# Interface mutations in a minibinder against maestro heat-like repeat-containing protein family member 7

The starting design is a 79-residue minibinder that lays two helices against a largely helical target, maestro heat-like repeat-containing protein family member 7 from Galliformes (possibly a single domain of it).

Target sequence: MDAVLWYKKGNIKETVHSVLLPLLFHMSDETPSVAQASGEALVACAKFLKWKELKQRAREEYIAAIRRCLLHQDKRTVEGYLWQSLPYLKDSQTSIRCEAVTFISEPNPRVPLWALPWQQ

Starting binder: SARDFKSLQKKIRRPLREVVRRLFERMAELSIAKSSFPDDEEKEKSSPFRRSIRRFVKDFAKILGVPDLREFVDEEEEE

The predicted pose of the binder on its target:
């Protein structure tokens, strides 16, 4: 059976949304081909989602702006990104560990610092 | 719109291959680190990272159009 009909209305867009964070972190990969591939994939995903601001920031390779785009999503989505970030805190690459710390530590009006599980 | 998604798959397949390979390296590291920990911490600690890993596998497999990301990257190449 072909997987062509696995496309459900919301599942495809949610699936594309769920890979945005890994792509953002790997734009800081020490291997240049991985970093460039991550940025190209991020632009393509943003175009598919019709997310004009994300697409532009990804084309500019403006990592801080991309991070803000993700953190400005709704609370549930941002909490998902925060959980996705945890494995990256132990990544073998210092640049990626730094990006994960920055993402979790960036001021976020929807998730106060004292609500983070790690602060307890 | 299924055609738009297929076009996206073709455009990102090659770039995502590099990212997926890196993700598998991280998954292997996490498995090793889990077995190395003496334990002790709360059960919730293992739950968040497992949930994240499971989500990665499913989401990347869906974007790449393969039935299972593990089979895609594992040596189980039937071609």
């Amino acid at each position: 059976m072909d997987a062509v009909l696995w496309y459900k209305k919301g599942n495809i867009k949610e699936t594309v949304h769920s890979v945005l964070l890994p792509l953002l972190f790997h734009m800081s990969d020490e291997t240049p081909s991985v970093a460039q591939a991550s940025g190209e994939a991020l632009v393509a995903c943003a175009k598919f989602l019709k997310w004009k601001e994300l697409k532009q920031r990804a084309r500019e390779e403006y990592i801080a702006a991309i991070r803000r785009c993700l953190l400005h999503q709704d609370k549930r989505t941002v909490e998902g990104y925060l959980w996705q970030s945890l494995p990256y805190l132990k990544d073998s690459q210092t640049s990626i560990r730094c990006e994960a710390v920055t993402f979790i530590s960036e001021p976020n009006p929807r998730v106060p610092l004292w609500a983070l599980p790690w602060q307890q | 719109s299924a055609r738009d998604f297929k076009s996206l798959q073709k455009k990102i397949r090659r770039p995502l291959r590099e990212v997926v390979r890196r993700l598998f390296e991280r998954m292997a590291e996490l498995s090793i680190a889990k077995s190395s920990f003496p334990d002790d911490e709360e059960k919730e600690k293992s739950s968040p990272f497992r949930r994240s890993i499971r989500r990665f596998v499913k989401d990347f497999a869906k974007i790449l159009g393969v039935p299972d990301l593990r089979e895609f990257v594992d040596e189980e190449e039937e071609e």

Binder helix 1 runs from the target's Phe48 and Ala44, past Ala37 and His26, to salt bridges with Asp29 and Asp91. Helix 2 stretches from the target's Trp83 and Pro87, across Pro22, to Thr15, Val16 and Val19.

All structures and binding effects here are computed, not measured. Each mutant is compared with the baseline, the best design up to that point.

## 1. Ile63→Leu

We expect Ile63→Leu to bind more weakly than the baseline. Binder Ile63, on helix 2, packs against the target's Val16 and Val19, whereas leucine reaches only Val19. The two are equally large and hydrophobic, so branching probably makes the difference.

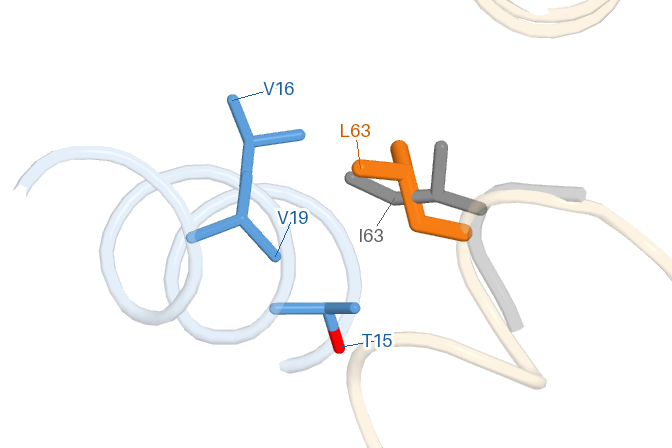
Ile63→Leu beside target Thr15, Val16 and Val19, with the old side chain gray, the new one orange and target residues blue. These views use one predicted model apiece and draw its polar contacts as dashes; the text follows the consensus of the predictions, so the two can differ.

## 2. Asp59→His

The predicted annotation for Asp59→His is strongly affinity-reducing. On helix 2, the aspartate rests on target Ser18 and hydrogen-bonds to it. The mutant has no reliable binding pose, perhaps because the bulkier ring cannot fit there.

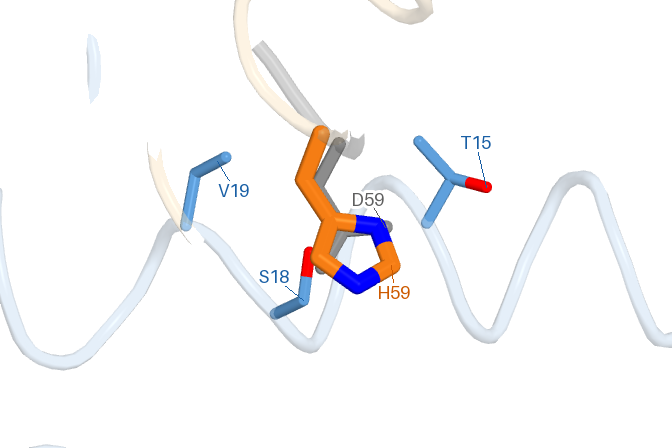
Asp59→His near target Thr15, Ser18 and Val19.

## 3. Leu8→Ala

Modeling suggests that Leu8→Ala costs the binder much of its affinity. This helix 1 leucine packs on the target's Ala44 and Phe48. The mutant cannot be placed with confidence, and a lone methyl group probably leaves this hydrophobic patch unfilled.

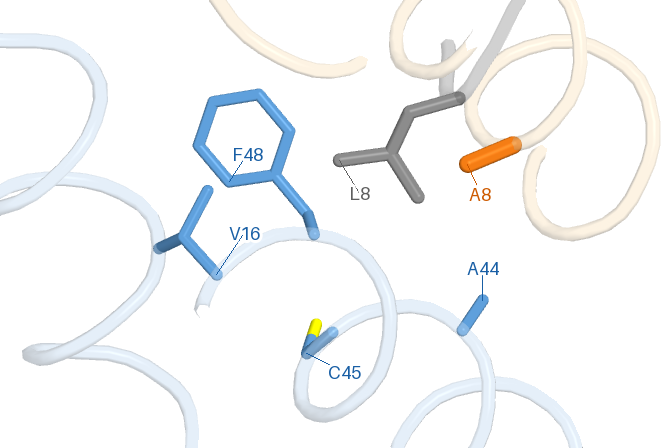
Leu8→Ala with target Val16, Ala44, Cys45 and Phe48.

## 4. Phe56→Gln

For Phe56→Gln, we expect stronger binding than the baseline's. The helix 2 phenylalanine lies against target Pro22 and Gln84, while glutamine hydrogen-bonds to the Gln84 backbone and to Tyr88. An amide apparently satisfies polar groups that the ring could not. Elsewhere, binder Phe49 gains contact with target Lys90, and binder Asp59 loses its hydrogen bond to Ser18. Gln56 joins the baseline.

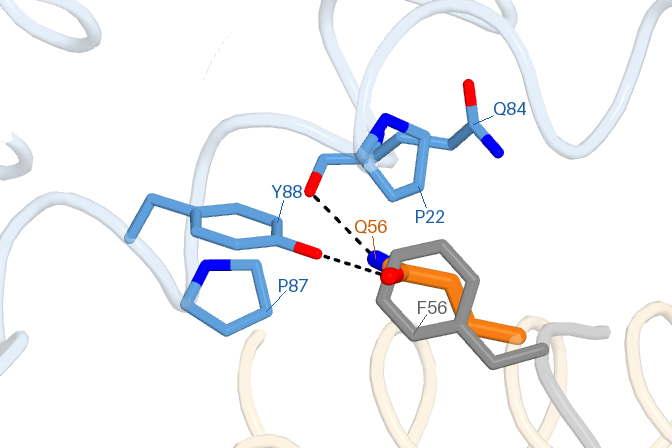
Phe56→Gln among target Pro22, Gln84, Pro87 and Tyr88.

## 5. Lys62→Gln

Lys62→Gln is predicted to be affinity-neutral. Both side chains only graze target Thr15 from helix 2, which suggests that the charge matters little. Binder Lys11 picks up contact with target Ala44, but the mutation is not carried forward.

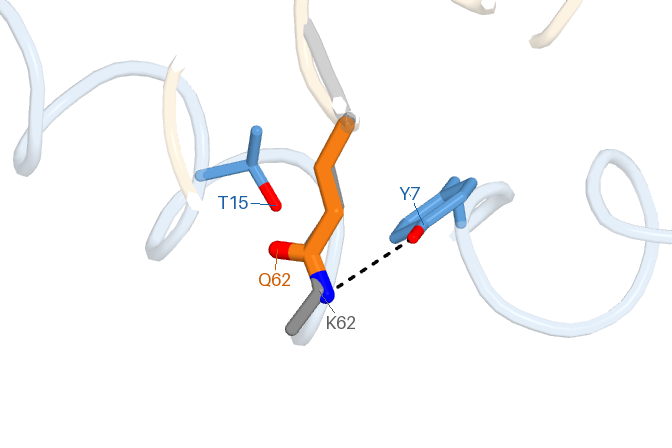
Lys62→Gln near target Tyr7 and Thr15.

## 6. Leu8→Tyr

Upon Leu8→Tyr, modeled affinity falls sharply. In the current baseline, the leucine sits among target Val16, Ala44, Cys45 and Phe48. Tyrosine yields no dependable pose, plausibly because its ring is too large for this pocket.

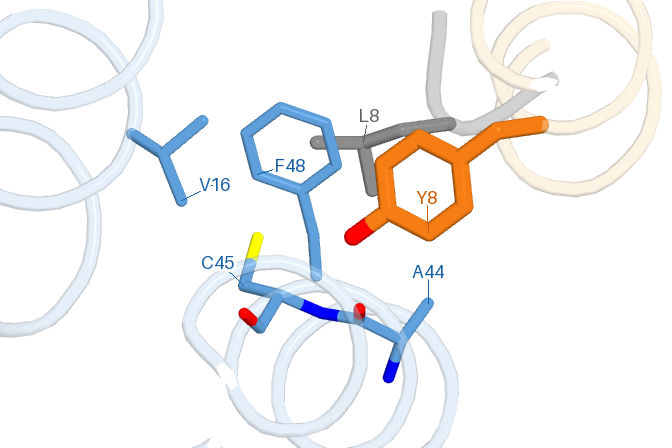
Leu8→Tyr with target Val16, Ala44, Cys45 and Phe48.

## 7. Leu23→Lys

The Leu23→Lys mutant is expected to bind more weakly than the baseline. Binder Leu23, on helix 1, has no consistent target contact, whereas lysine packs against and hydrogen-bonds to target Tyr88. However, binder Arg22 loses its packing on target His26, and binder Arg26 loses its hydrogen bond to His26 and its contact with Pro87. The added positive charge may displace these neighboring arginines.

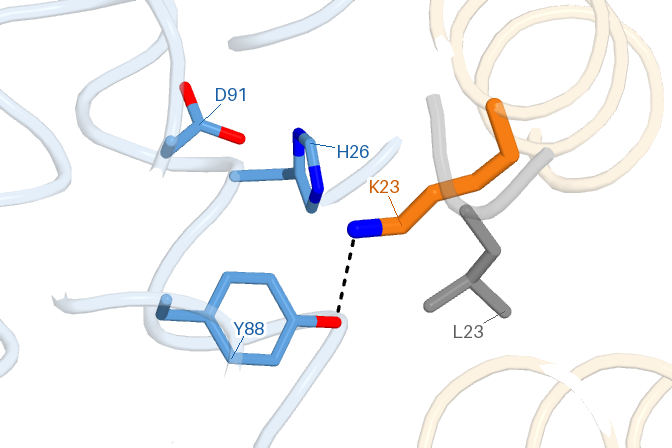
Leu23→Lys near target His26, Tyr88 and Asp91.

## 8. Ile63→Gln

The computed effect of Ile63→Gln is strongly affinity-reducing. The isoleucine now covers target Thr15, Val16 and Val19, and no trustworthy pose emerges with glutamine. An amide is probably a poor partner for this mostly nonpolar surface.

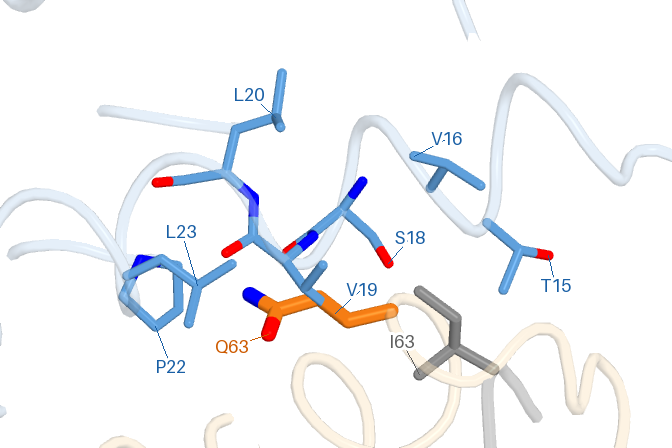
Ile63→Gln, laid onto the baseline pose, near target Thr15, Val16 and Val19.

## 9. Ile63→Ser

Modeling indicates a large loss of affinity upon Ile63→Ser. The mutant's placement is again uncertain. Serine is short as well as polar, so it likely cannot replace isoleucine's packing on target Thr15, Val16 and Val19.

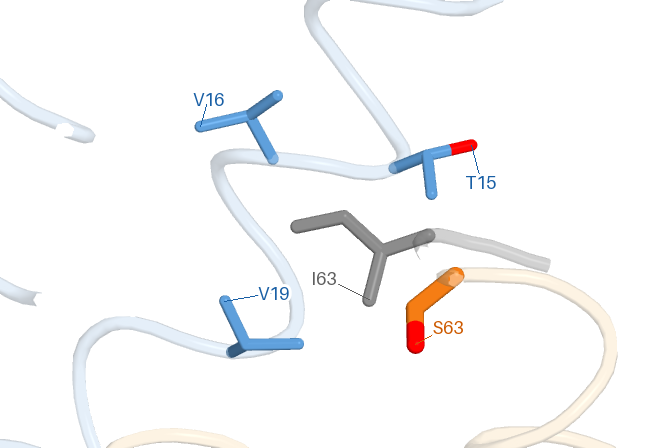
Ile63→Ser, laid onto the baseline pose, with target Thr15, Val16 and Val19.

## 10. Pro15→Tyr

For Pro15→Tyr, we expect far weaker binding than the baseline's. The compact proline in helix 1 rests on target Ala37. Tyrosine gives no convincing pose, possibly because the helices approach too closely to admit it.

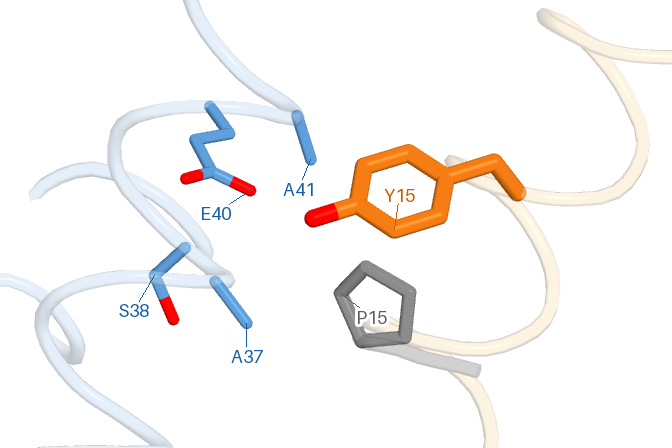
Pro15→Tyr, laid onto the baseline pose, with target Ala37, Ser38, Glu40 and Ala41.

## 11. Gln56→Lys

Gln56→Lys is predicted to be strongly affinity-reducing. Glutamine hydrogen-bonds to target Tyr88 and the Gln84 backbone, while the lysine mutant has no reliable pose. Lysine cannot accept a hydrogen bond and may bury an unpaired charge here, a cost that neither glutamine nor phenylalanine would pay.

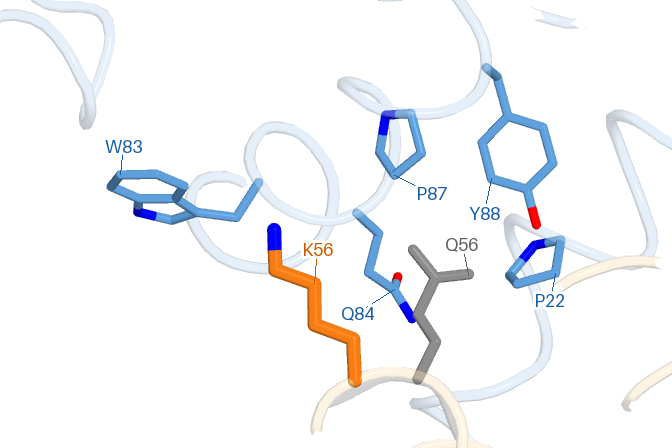
Gln56→Lys, laid onto the baseline pose, among target Pro22, Gln84 and Tyr88.

## 12. Leu8→Ile

Modeling suggests that the binder gains affinity upon Leu8→Ile. Isoleucine keeps the contacts with target Ala44, Cys45 and Phe48 but gives up Val16, so local packing alone does not explain the gain.

Helix 1 appears to settle differently. Binder Arg14 gains a hydrogen bond to target Ser33, and binder Pro15 adds contacts with target Leu23 and Ser38. Binder Lys11 moves away from the like-charged target Lys47. These changes may outweigh the lost packing of binder Phe5 on Phe48 and binder Ile12 on Ala41. Ile8 joins Gln56 in the baseline.

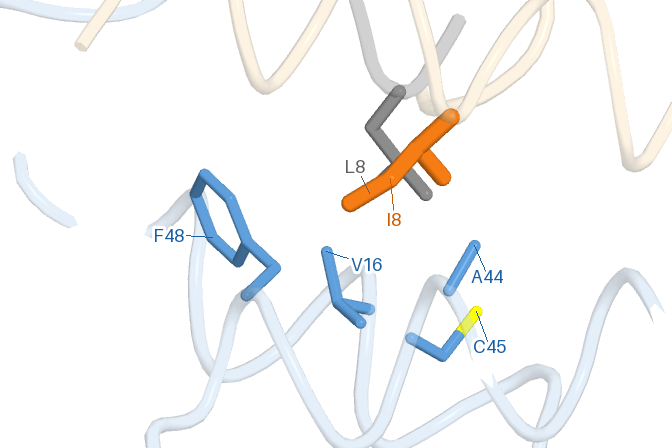
Leu8→Ile with target Val16, Ala44, Cys45 and Phe48.

## 13. Ser52→Glu

We expect Ser52→Glu to bind far more weakly than the baseline. The helix 2 serine hydrogen-bonds to the backbone of target Trp83 and packs on Pro87. Glutamate touches Gln84 and Pro87 but loses that bond, probably because it lacks a donor. Binder Arg26 gains a salt bridge to target Asp91, yet binder Ile8 leaves Cys45 and binder Val19 leaves Pro22 and Tyr88.

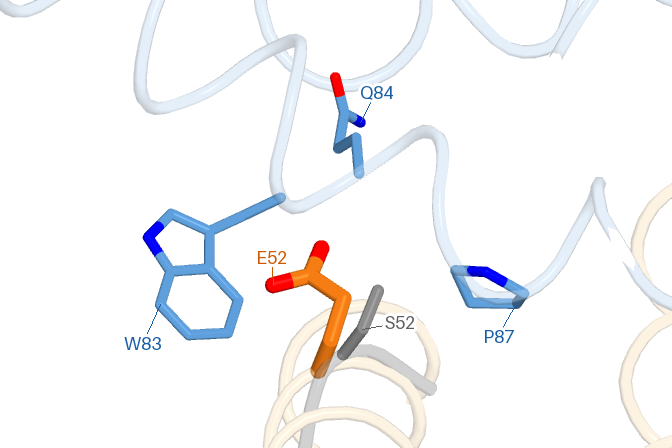
Ser52→Glu beside target Trp83, Gln84 and Pro87.

## 14. Ile8→Phe

The predicted annotation for Ile8→Phe is strongly affinity-reducing. Phenylalanine keeps target Ala44, Cys45 and Phe48 and adds Val16. Binder Phe5, Ile12 and Pro15 also gain contacts, with target Phe48, Ala44 and Glu40 respectively. However, binder Arg14 loses its hydrogen bond to Ser33, and Pro15 leaves target Leu23 and Ser38. The ring may lever helix 1 out of the position it takes with isoleucine.

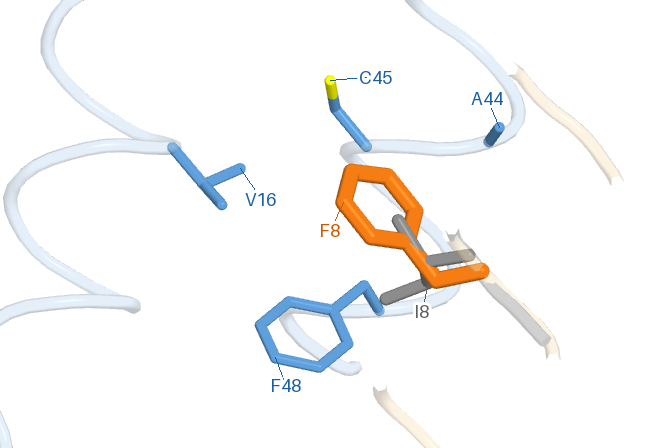
Ile8→Phe, with the old binder laid onto the new pose, near target Val16, Ala44, Cys45 and Phe48.

## 15. Pro15→Tyr

On the Ile8 baseline, Pro15→Tyr causes a steep drop in modeled affinity. The proline now nestles against target Leu23, Ala37 and Ser38. As before, tyrosine leaves the pose unresolved, consistent with a site too tight for it.

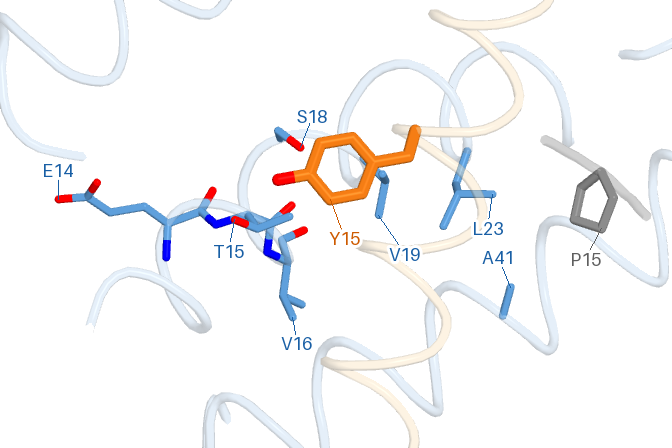
Pro15→Tyr, laid onto the baseline pose, with target Val19, Leu23 and Ala41 among the residues drawn.

## 16. Ile63→Leu

For Ile63→Leu on the current baseline, we expect much weaker binding. Leucine retains target Thr15 and Val19 but again misses Val16. Binder Val19 and Gln56 also stop packing on target Tyr88, suggesting that the altered shape is felt across the interface.

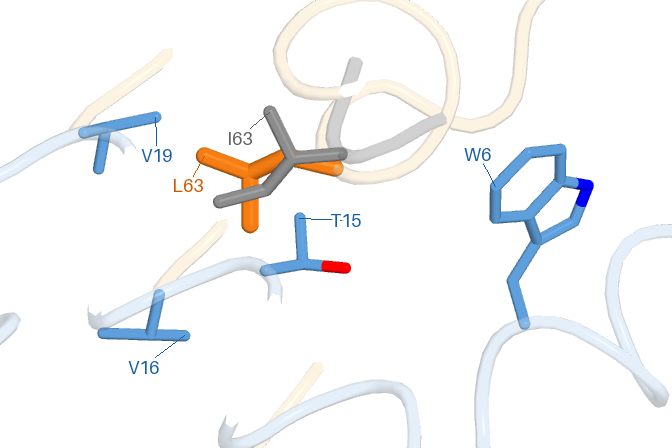
Ile63→Leu near target Trp6, Thr15, Val16 and Val19.

## 17. Ile12→Met

Ile12→Met is predicted to be strongly affinity-reducing. Binder Ile12, on helix 1, only brushes target Ala41 and Cys45, whereas methionine packs on Val19 and Cys45. Binder Arg22 regains target His26, and binder Asp59 regains its hydrogen bond to Ser18. However, binder Ile8, Arg14 and Leu16 lose target Cys45, Ser33 and Val19 respectively. The longer side chain may crowd out its neighbors.

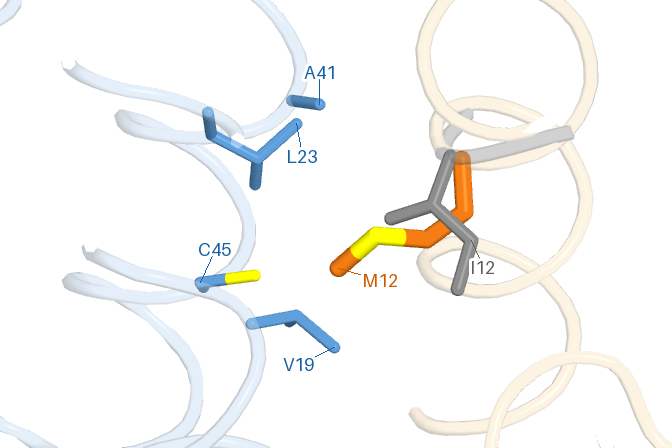
Ile12→Met with target Val19, Leu23, Ala41 and Cys45.

## Final design

The best design carries Leu8→Ile/Phe56→Gln. Its interface is modeled with confidence, and it is predicted to bind far more strongly than the starting design.

Final binder: SARDFKSIQKKIRRPLREVVRRLFERMAELSIAKSSFPDDEEKEKSSPFRRSIRRQVKDFAKILGVPDLREFVDEEEEE

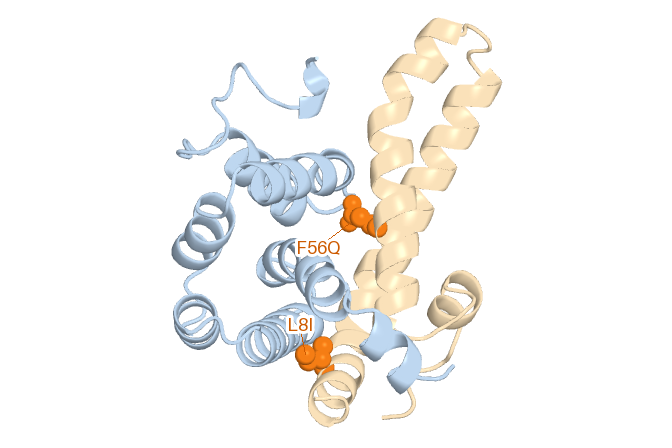
The final complex, with the target pale blue, the binder pale orange and the mutated side chains as orange spheres.

## What the target wants from a binder

The predictions favor isoleucine at two hydrophobic sites: binder position 8, against target Ala44, Cys45 and Phe48, and position 63, against target Thr15, Val16 and Val19. Shape appears decisive, since even leucine does worse at both. Alanine and aromatic rings are disfavored at 8, as are polar side chains at 63.

Near target Trp83, Gln84 and Tyr88, the models favor neutral hydrogen bonding from binder Ser52 and Gln56, and disfavor glutamate at 52 and lysine at 56. They also favor keeping binder Ile12, Pro15 and Asp59 over the longer or bulkier replacements tried, and Leu23 over lysine. Peripheral position 62 tolerates glutamine. Binder Arg14 bonds to target Ser33 and Arg22 pairs with Asp29 and Asp91, though neither is tested directly. Overall, the predictions favor close fit over added bulk, because a new local contact often comes with losses elsewhere.